Nanobody replacements at a site on ribonuclease P protein

A phenylalanine on a helix of the ribonuclease P protein component from a Flavobacteriaceae bacterium marked the site studied here, with an arginine about one turn away. The binder was a 116-residue nanobody. No binding was measured: all structures were computed, and every outcome was inferred from them.

Target sequence: MTHGLPKDERLKGRHWFGVLFQQGQSIKRFPLKLVHTPVTDTPHNLFGVSVPKRNVPKAVNRNRIKRQIREAYRLNKSLAGTQEFGALFFIYQGRESLPYARIEQAVKDLLMRYAQTKKVVDEA

Starting nanobody: QVQLVESGGGLVQPRGSLRLSCAASGFTSNSGVMSWYRQAPGKEREMVSTILIKFDLENYSDSVKGRFTISRDNAKNTVYLHMNSLKPEDTAVYYCNAMNRKKDPWGQGTQVTVSS

Here is the predicted structure of the unmutated complex.
């Protein structure tokens, strides 16, 4: 198996959908859902984003929302922790565009809650 | 037995629309991974679209993005490919595929021909 992954493109591939199907867990904070699974081959988290067409029909709007989520992640990714990395896939669940501040707050909340799920596993 | 049956192919004019169906039997697809692939004459089979049903994640190749939509009907255990703004280069045999723990079953394919 390949140890290195292309950044966002690998998280879009059918392989990662298979891994998420088998092992993925999710947490929600409107307008986002975070689907995640552990990774062992990388020295960092992997990031992916989806804005479903059924929720946001116009591509211009989907691309803008994707950029907002990516920017929020880049600025806040340390909240996910620096150990025990995962593939982190953010899914937009809103039907309309929302202010960046709303998206950033949801990303921050999801990353902090994701980090907490790893602490619970360590304590058990 | 696990089987996938594609249908809905045919001859269509450029800029036309078509809906392909992939009916699954012998397993439920309501939480798994279903994909559409296509193979044009003289070319390798290529991914068109994939859906992870459990998490409502979908993916498209760049060549069809914005024109094709993957969807599902869990009651019918069926996945669809809605094809709009069809072009001659979309001419191919379209296959559906399901992720399974042992083998990933394939359908027999349905021909789509886009011509004037």
């Amino acid at each position: 198996m390949t140890h290195g992954l292309p950044k966002d493109e690998r998280l879009k591939g059918r392989h990662w959908f298979g891994v998420l199907f088998q092992q993925g867990q999710s947490i929600k904070r409107f307008p986002l859902k975070l689907v995640h699974t552990p990774v062992t081959d990388t020295p960092h988290n992997l990031f992916g984003v989806s804005v479903p067409k059924r929720n946001v029909p116009k591509a211009v709007n989907r691309n803008r929302i994707k950029r907002q989520i990516r920017e929020a992640y880049r600025l806040n990714k340390s909240l996910a922790g620096t150990q025990e990395f995962g593939a982190l896939f953010f899914i937009y669940q809103g039907r309309e565009s929302l202010p960046y501040a709303r998206i950033e707050q949801a990303v921050k909340d999801l990353l902090m809650r994701y980090a907490q799920t790893k602490k619970v596993v360590d304590e058990a | 037995q696990v089987q996938l049956v594609e249908s809905g192919g045919g001859l269509v004019q450029p800029r036309g629309s078509l809906r392909l169906s992939c009916a699954a039997s012998g397993f439920t697809s309501n939480s798994g991974v279903m994909s559409w692939y296509r193979q044009a004459p003289g070319k390798e089979r290529e991914m068109v679209s994939t859906i992870l049903i459990k998490f409502d994640l979908e993916n498209y190749s760049d060549s069809v993005k914005g024109r094709f939509t993957i969807s599902r009907d869990n009651a019918k255990n069926t996945v669809y490919l809605h094809m709009n703004s069809l072009k001659p280069e979309d001419t191919a045999v379209y296959y559906c595929n399901a992720m399974n723990r042992k083998k990933d079953p394939w359908g027999q394919g349905t021909q789509v021909t886009v011509s004037s």

Numbering is sequential along each chain, not by an antibody scheme. The phenylalanine, target Phe17, was contacted by binder Val33, Thr50, Leu52, Leu57 and Asn59. The arginine, target Arg14, formed hydrogen bonds with binder Ser35 and Asn97. Each mutant was made from the current lead, initially the starting nanobody, and compared with it. Replacements always refer to the binder.

Mutant 1. Following Phe55→Leu, Leu57→Trp and Asn59→Glu in CDR2, the target was predicted to be bound worse than by the current lead. Phe55 had rested on target Val35, Leu57 on Phe17, Phe89 and Ile91, and Asn59 on Phe17. The mutant had no reliable pose. Tryptophan may have crowded this hydrophobic patch, although it was not tested alone.

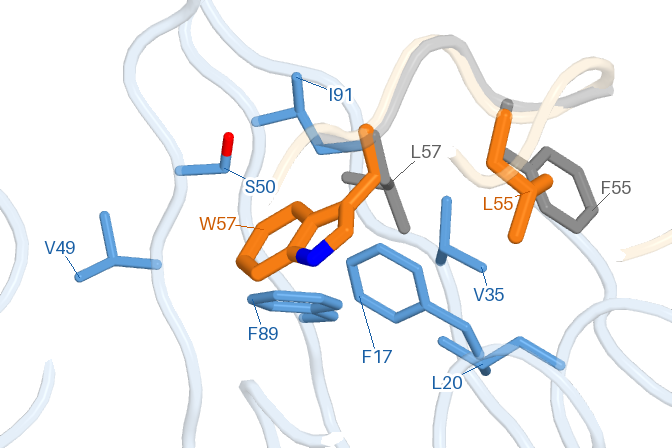
Phe55→Leu and Leu57→Trp overlaid on the earlier pose near target Phe17, Val35, Phe89 and Ile91, with old side chains gray, new ones orange and target residues blue. Throughout, dashed lines are the polar contacts of just the one model drawn; a bond that most other predictions lack is treated as absent in the text.

Mutant 2. The complex bearing Glu58→Asp in CDR2 with Met99→Asp and Arg101→Glu in CDR3 was likely looser than that of the current lead. Glu58 had been peripheral, but Met99 had lain against target Arg14 and Gly18, and Arg101 had hydrogen-bonded to Gln22. No dependable pose emerged. Despite the nearby arginine, a carboxylate was perhaps a poor substitute for methionine's nonpolar packing.

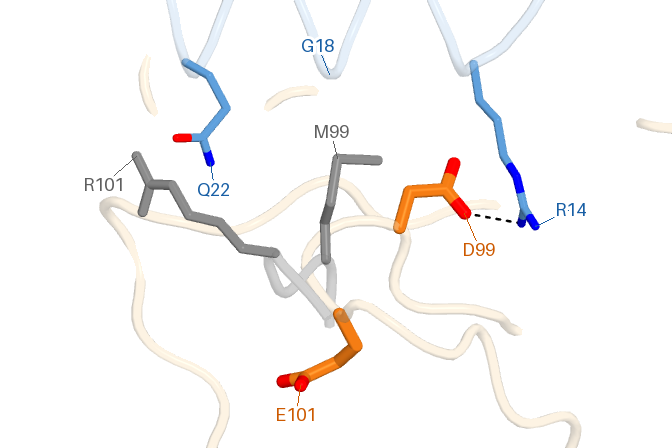
Met99→Asp and Arg101→Glu with target Arg14, Gly18 and Gln22.

Mutant 3. Predicted binding after Thr50→Gln and Phe55→Trp in CDR2 was worse than that of the current lead. Thr50 had sat against target Arg14 and Phe17, and Phe55 against Val35. Both new side chains were larger and may not have fitted, but the model was too uncertain to show their contacts.

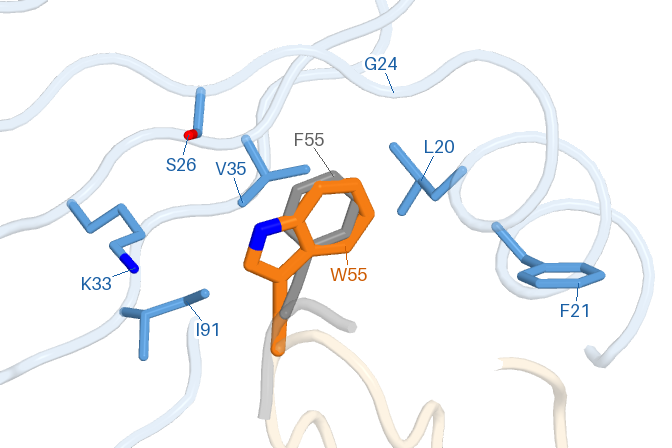
Phe55→Trp with target Leu20, Phe21, Val35 and Ile91.

Mutant 4. With Leu57→Phe in CDR2 and Ala98→Gln in CDR3, the target was expected to be held less well than by the current lead. Ala98 had only grazed target Arg14, whereas Leu57 had nestled among Phe17, Phe89 and Ile91. The binder could not be placed with confidence. Together with mutant 1, this hinted that position 57 lacked room for a ring.

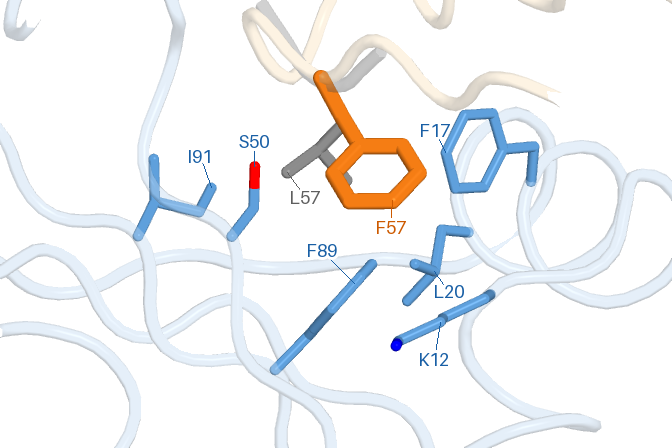
Leu57→Phe overlaid on the earlier pose near target Phe17, Phe89 and Ile91.

Mutant 5. The complex carrying Leu52→Val, Asp56→Phe and Glu58→His in CDR2 was modelled as looser than that of the current lead. Leu52 had covered target Phe17, Leu20 and Phe21, Asp56 had formed a salt bridge with Arg54, and Glu58 had made little contact. The pose became uncertain. Valine may have been too short to reach the helix, and phenylalanine could not pair with the arginine's charge.

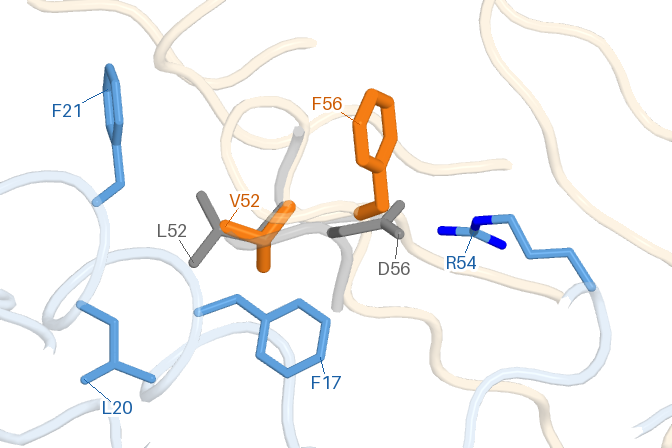
Leu52→Val and Asp56→Phe overlaid on the earlier pose near target Phe17, Leu20, Phe21 and Arg54.

Mutant 6. Computed binding after Asn100→Thr and Asp104→Glu in CDR3 was better than that of the current lead. Asp104 had hardly reached target Arg14, but Glu104, one methylene longer, formed a salt bridge with it. Thr100 brushed Phe21 and Gln22, where Asn100 had made no lasting contact. The salt bridge was the likelier contributor, though it was not isolated. Both replacements were carried forward.

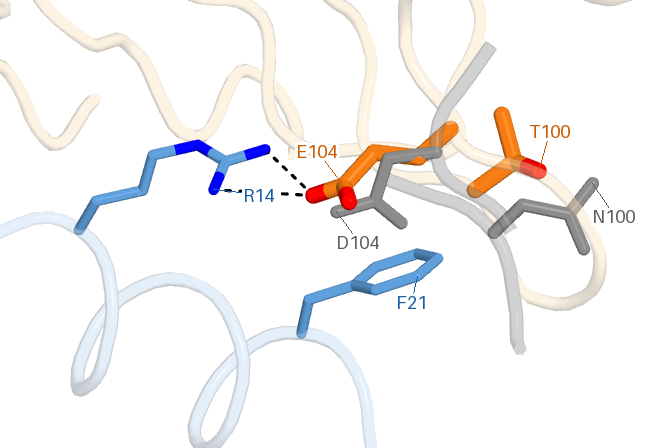
Asn100→Thr and Asp104→Glu with target Arg14 and Phe21.

Mutant 7. Following Val33→Thr and Ser35→Tyr in CDR1 and Asp56→Val in CDR2, the target was predicted to be bound far worse than by the current lead. Val33 had touched target Phe17 and Phe21, and Ser35 had hydrogen-bonded to Arg14. Asp56 had paired with Arg54 and made a backbone hydrogen bond to Ser50. No credible pose remained, possibly because threonine brought a hydroxyl to the aromatic rings or tyrosine crowded Arg14.

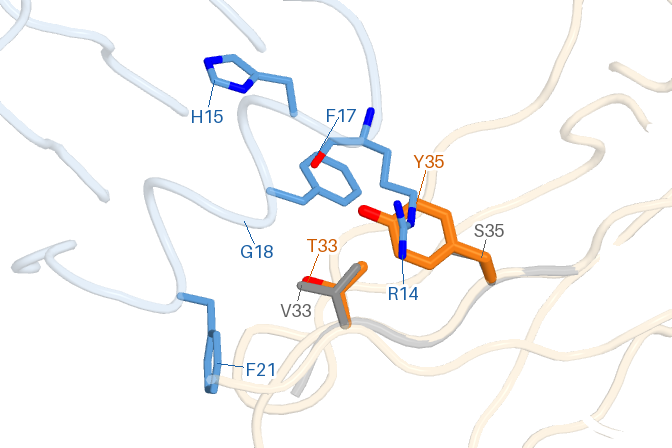
Val33→Thr and Ser35→Tyr overlaid on the earlier pose near target Arg14, Phe17 and Phe21.

Mutant 8. The complex bearing Thr50→Asn and Asn59→Arg in CDR2 was likely much looser than that of the current lead. Both original residues had contacted target Phe17, and Thr50 also Arg14. The mutant's placement was unreliable. Asparagine lacked threonine's methyl group, and arginine may have been repelled by target Lys12 and Arg14.

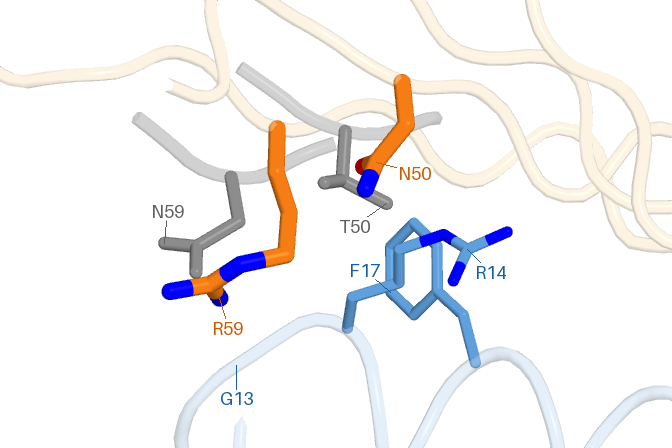
Thr50→Asn and Asn59→Arg with target Gly13, Arg14 and Phe17.

Mutant 9. Predicted binding after Val33→Ile in CDR1, Lys54→Leu in CDR2 and Thr100→Asp in CDR3 was far worse than that of the current lead. Lys54 had made no persistent contact and Thr100 only a marginal one, while Val33 had met target Phe17 and Phe21. No trustworthy pose was obtained. Even one extra carbon at position 33 may have been too much, but the contacts did not establish a cause.

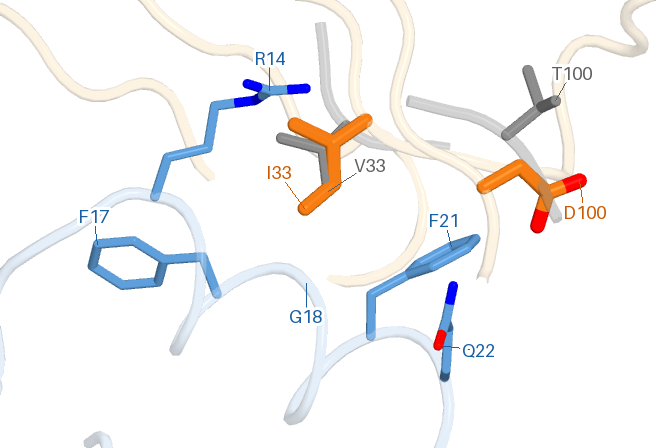
Val33→Ile and Thr100→Asp with target Phe17, Phe21 and Gln22.

Mutant 10. Following Ser29→Val in CDR1 with Asp56→Pro and Asn59→Asp in CDR2, the target was predicted to be bound far better than by the current lead. Asp59 kept asparagine's contact with target Phe17, packed against Lys12 and hydrogen-bonded to the Gly13 backbone. Pro56 gave up the Arg54 salt bridge but retained the backbone bond to Ser50, perhaps while stiffening the loop. Position 29 stayed out of steady contact. Elsewhere, binder Phe55 gained target Phe89 and Ile91, and Thr50 gained Gly13, while the Val33–Phe21, Ser35–Arg14 and Leu57–Ile91 contacts lapsed. No single replacement could be credited, and all three were retained.

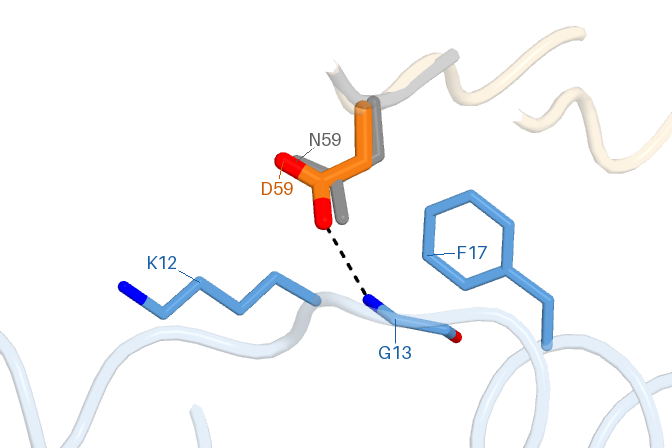
Asn59→Asp near target Lys12, Gly13 and Phe17, with the old binder overlaid on the new pose.

Mutant 11. The complex carrying Gly32→Phe in CDR1 with Pro56→Glu and Asp59→Ile in CDR2 was expected to be far looser than that of the current lead. Gly32 had skimmed target Phe21, Pro56 had bonded to Ser50, and Asp59 to the Gly13 backbone. The pose was unresolved. Isoleucine's side chain could not form that last bond, and the added bulk at 32 or flexibility at 56 may also have mattered.

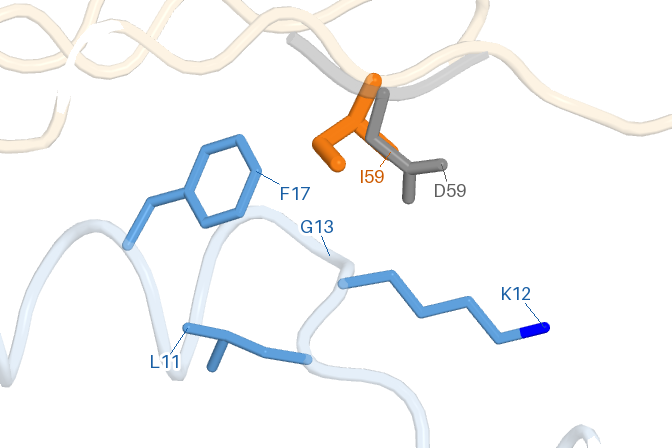
Asp59→Ile overlaid on the earlier pose near target Lys12, Gly13 and Phe17.

Mutant 12. Modelled binding after Gly32→Ala in CDR1, Leu57→Val in CDR2 and Met99→Leu in CDR3 was better than that of the current lead. Ala32, like glycine, only skimmed target Phe21. Val57 kept Phe17 and Phe89 but lost leucine's contact with Leu11, and Leu99 lay on Gly18 and Gln22 rather than Arg14 and Gly18. Binder Val33 regained target Phe21, Phe55 added Leu20, and Pro56 added Pro52, while the Tyr37–Arg14, Thr50–Gly13 and Asp59–Lys12 contacts disappeared. The compact aliphatic side chains may together have seated the loops more closely. This mutant became the current lead.

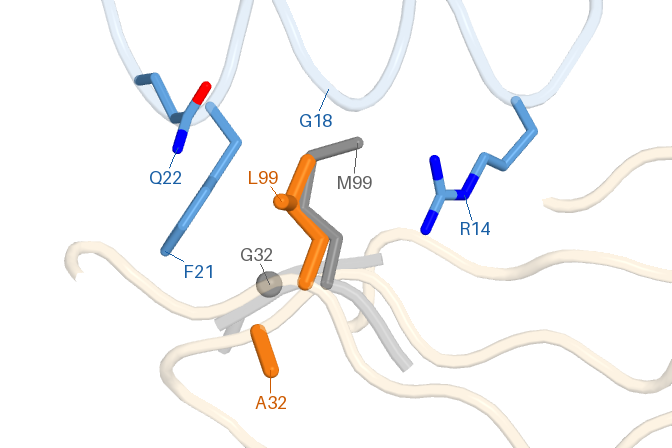
Met99→Leu and Gly32→Ala with target Arg14, Gly18, Phe21 and Gln22.

Mutant 13. With Asp59→Asn in CDR2 and Leu99→Tyr and Glu104→Asn in CDR3, the target was predicted to be held far less well than by the current lead. Asp59 had bonded to target Gly13, Leu99 had covered Gly18 and Gln22, and Glu104 had paired with Arg14. No firm pose resulted. Removing two negative charges beside a basic surface was a plausible cause, as was crowding by tyrosine.

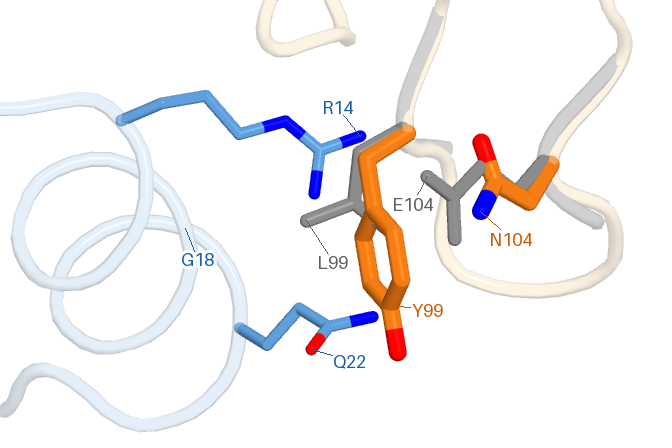
Leu99→Tyr and Glu104→Asn overlaid on the earlier pose near target Arg14, Gly18 and Gln22.

Mutant 14. The complex bearing Val33→Ser in CDR1 and Leu52→Tyr in CDR2 was likely far looser than that of the current lead. Both original side chains had pressed against target Phe17 and Phe21, and the mutant could not be positioned reliably. Serine offered less nonpolar surface, while tyrosine was probably too large for the space.

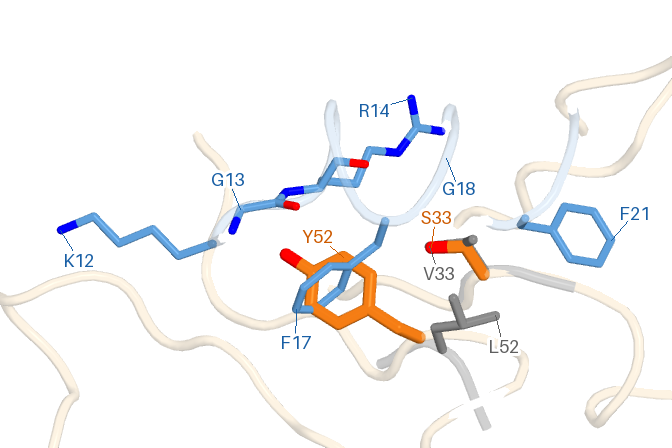
Val33→Ser and Leu52→Tyr overlaid on the earlier pose near target Phe17 and Phe21.

Mutant 15. Computed binding after Ser31→Thr in CDR1 with Asn97→Glu and Glu104→Asp in CDR3 was far worse than that of the current lead. Ser31 had scarcely met target Phe21, but Asn97 had hydrogen-bonded to Arg14 and Glu104 had formed a salt bridge with it. The pose was doubtful. An extra acid did not rescue the design, suggesting that reach and geometry around Arg14 mattered as well as charge.

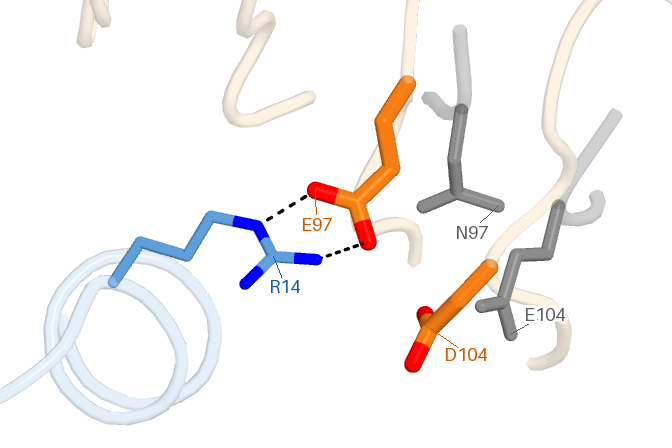
Asn97→Glu and Glu104→Asp with target Arg14.

Mutant 16. Following Leu52→Phe and Asp59→Ile in CDR2 and Arg101→Leu in CDR3, the target was predicted to be bound far worse than by the current lead. Phe52 kept target Phe21 but lost Phe17, and Ile59 kept Phe17 but lost the Gly13 hydrogen bond. Leu101 preserved arginine's packing on Phe21 and added a backbone bond to Gln22. Binder Val33 and Thr50 also left Phe17, and Val57 left Phe89. New contacts from Phe55 to Phe17 and Phe21 apparently did not compensate.

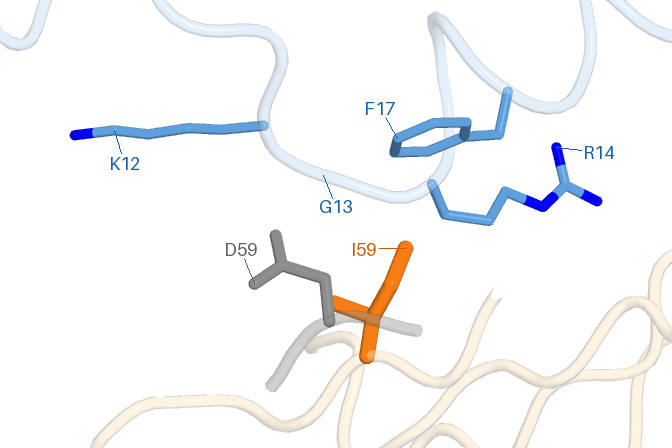
Asp59→Ile with target Lys12, Gly13, Arg14 and Phe17.

Mutant 17. The complex carrying Ala32→Leu and Val33→Glu in CDR1 and Asn97→Trp in CDR3 was modelled as much looser than that of the current lead. Ala32 had been marginal, Val33 had packed against target Phe17 and Phe21, and Asn97 had bonded to Arg14. No convincing pose was found. A charge against the aromatic rings and an indole in place of the small amide were both probably unfavorable.

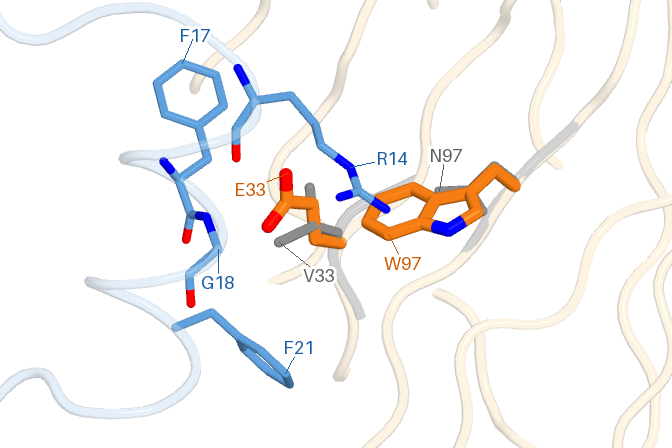
Val33→Glu and Asn97→Trp overlaid on the earlier pose near target Arg14, Phe17 and Phe21.

Mutant 18. Predicted binding after Ser31→Gly in CDR1, Leu52→Ile in CDR2 and Asn97→Trp in CDR3 was far worse than that of the current lead. Ser31 had made little contact, whereas Leu52 had spanned target Phe17 and Phe21 and Asn97 had engaged Arg14. The pose was again uncertain. Tryptophan, shared with mutant 17, may have sufficed, so any cost of isoleucine's different branching remained unknown.

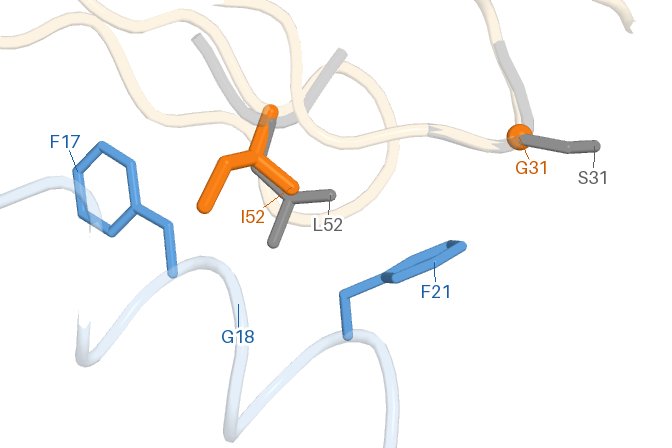
Leu52→Ile and Ser31→Gly overlaid on the earlier pose near target Phe17, Gly18 and Phe21.

Mutant 12 was the best design overall, with a confidently modelled interface and far better predicted binding than the start. It carried Ser29→Val, Gly32→Ala, Asp56→Pro, Leu57→Val, Asn59→Asp, Met99→Leu, Asn100→Thr and Asp104→Glu.

Final nanobody: QVQLVESGGGLVQPRGSLRLSCAASGFTVNSAVMSWYRQAPGKEREMVSTILIKFPVEDYSDSVKGRFTISRDNAKNTVYLHMNSLKPEDTAVYYCNALTRKKEPWGQGTQVTVSS

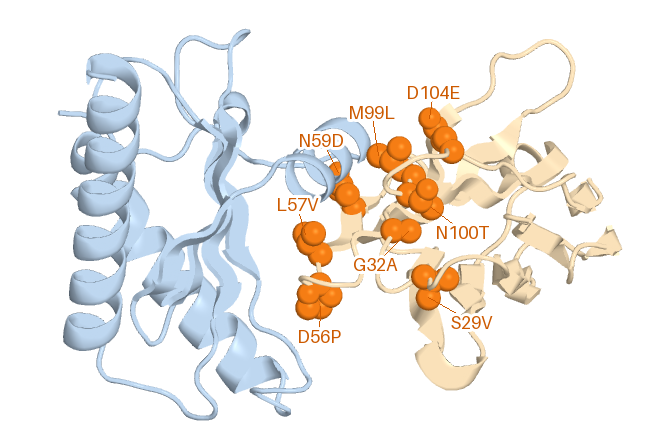
The whole final complex, with the target pale blue, the binder pale orange and side chains that differ from the start as orange spheres.

The predictions favored closely fitted, mostly nonpolar side chains around target Phe17: binder Val33 and Leu52, which also met Phe21, together with Thr50 and Val57. Phe55 covered target Leu20, Val35, Phe89 and Ile91, Leu99 lay over Gly18 and Gln22, and Arg101 rested on Phe21. At the polar edge, they favored Asp59 against the Gly13 backbone, with Asn97 and the long acid Glu104 engaging Arg14. Pro56 kept a backbone bond to Ser50, and the salt bridge to Arg54 proved dispensable in that combination.

The predictions disfavored designs with aromatic rings at binder positions 52, 57, 97 or 99, amides at 50, any tested substitute for Val33 or Phe55, or loss of the acids at 59 and 104. Because replacements were always made in groups, these preferences applied to combinations and were only suggestive for any single position.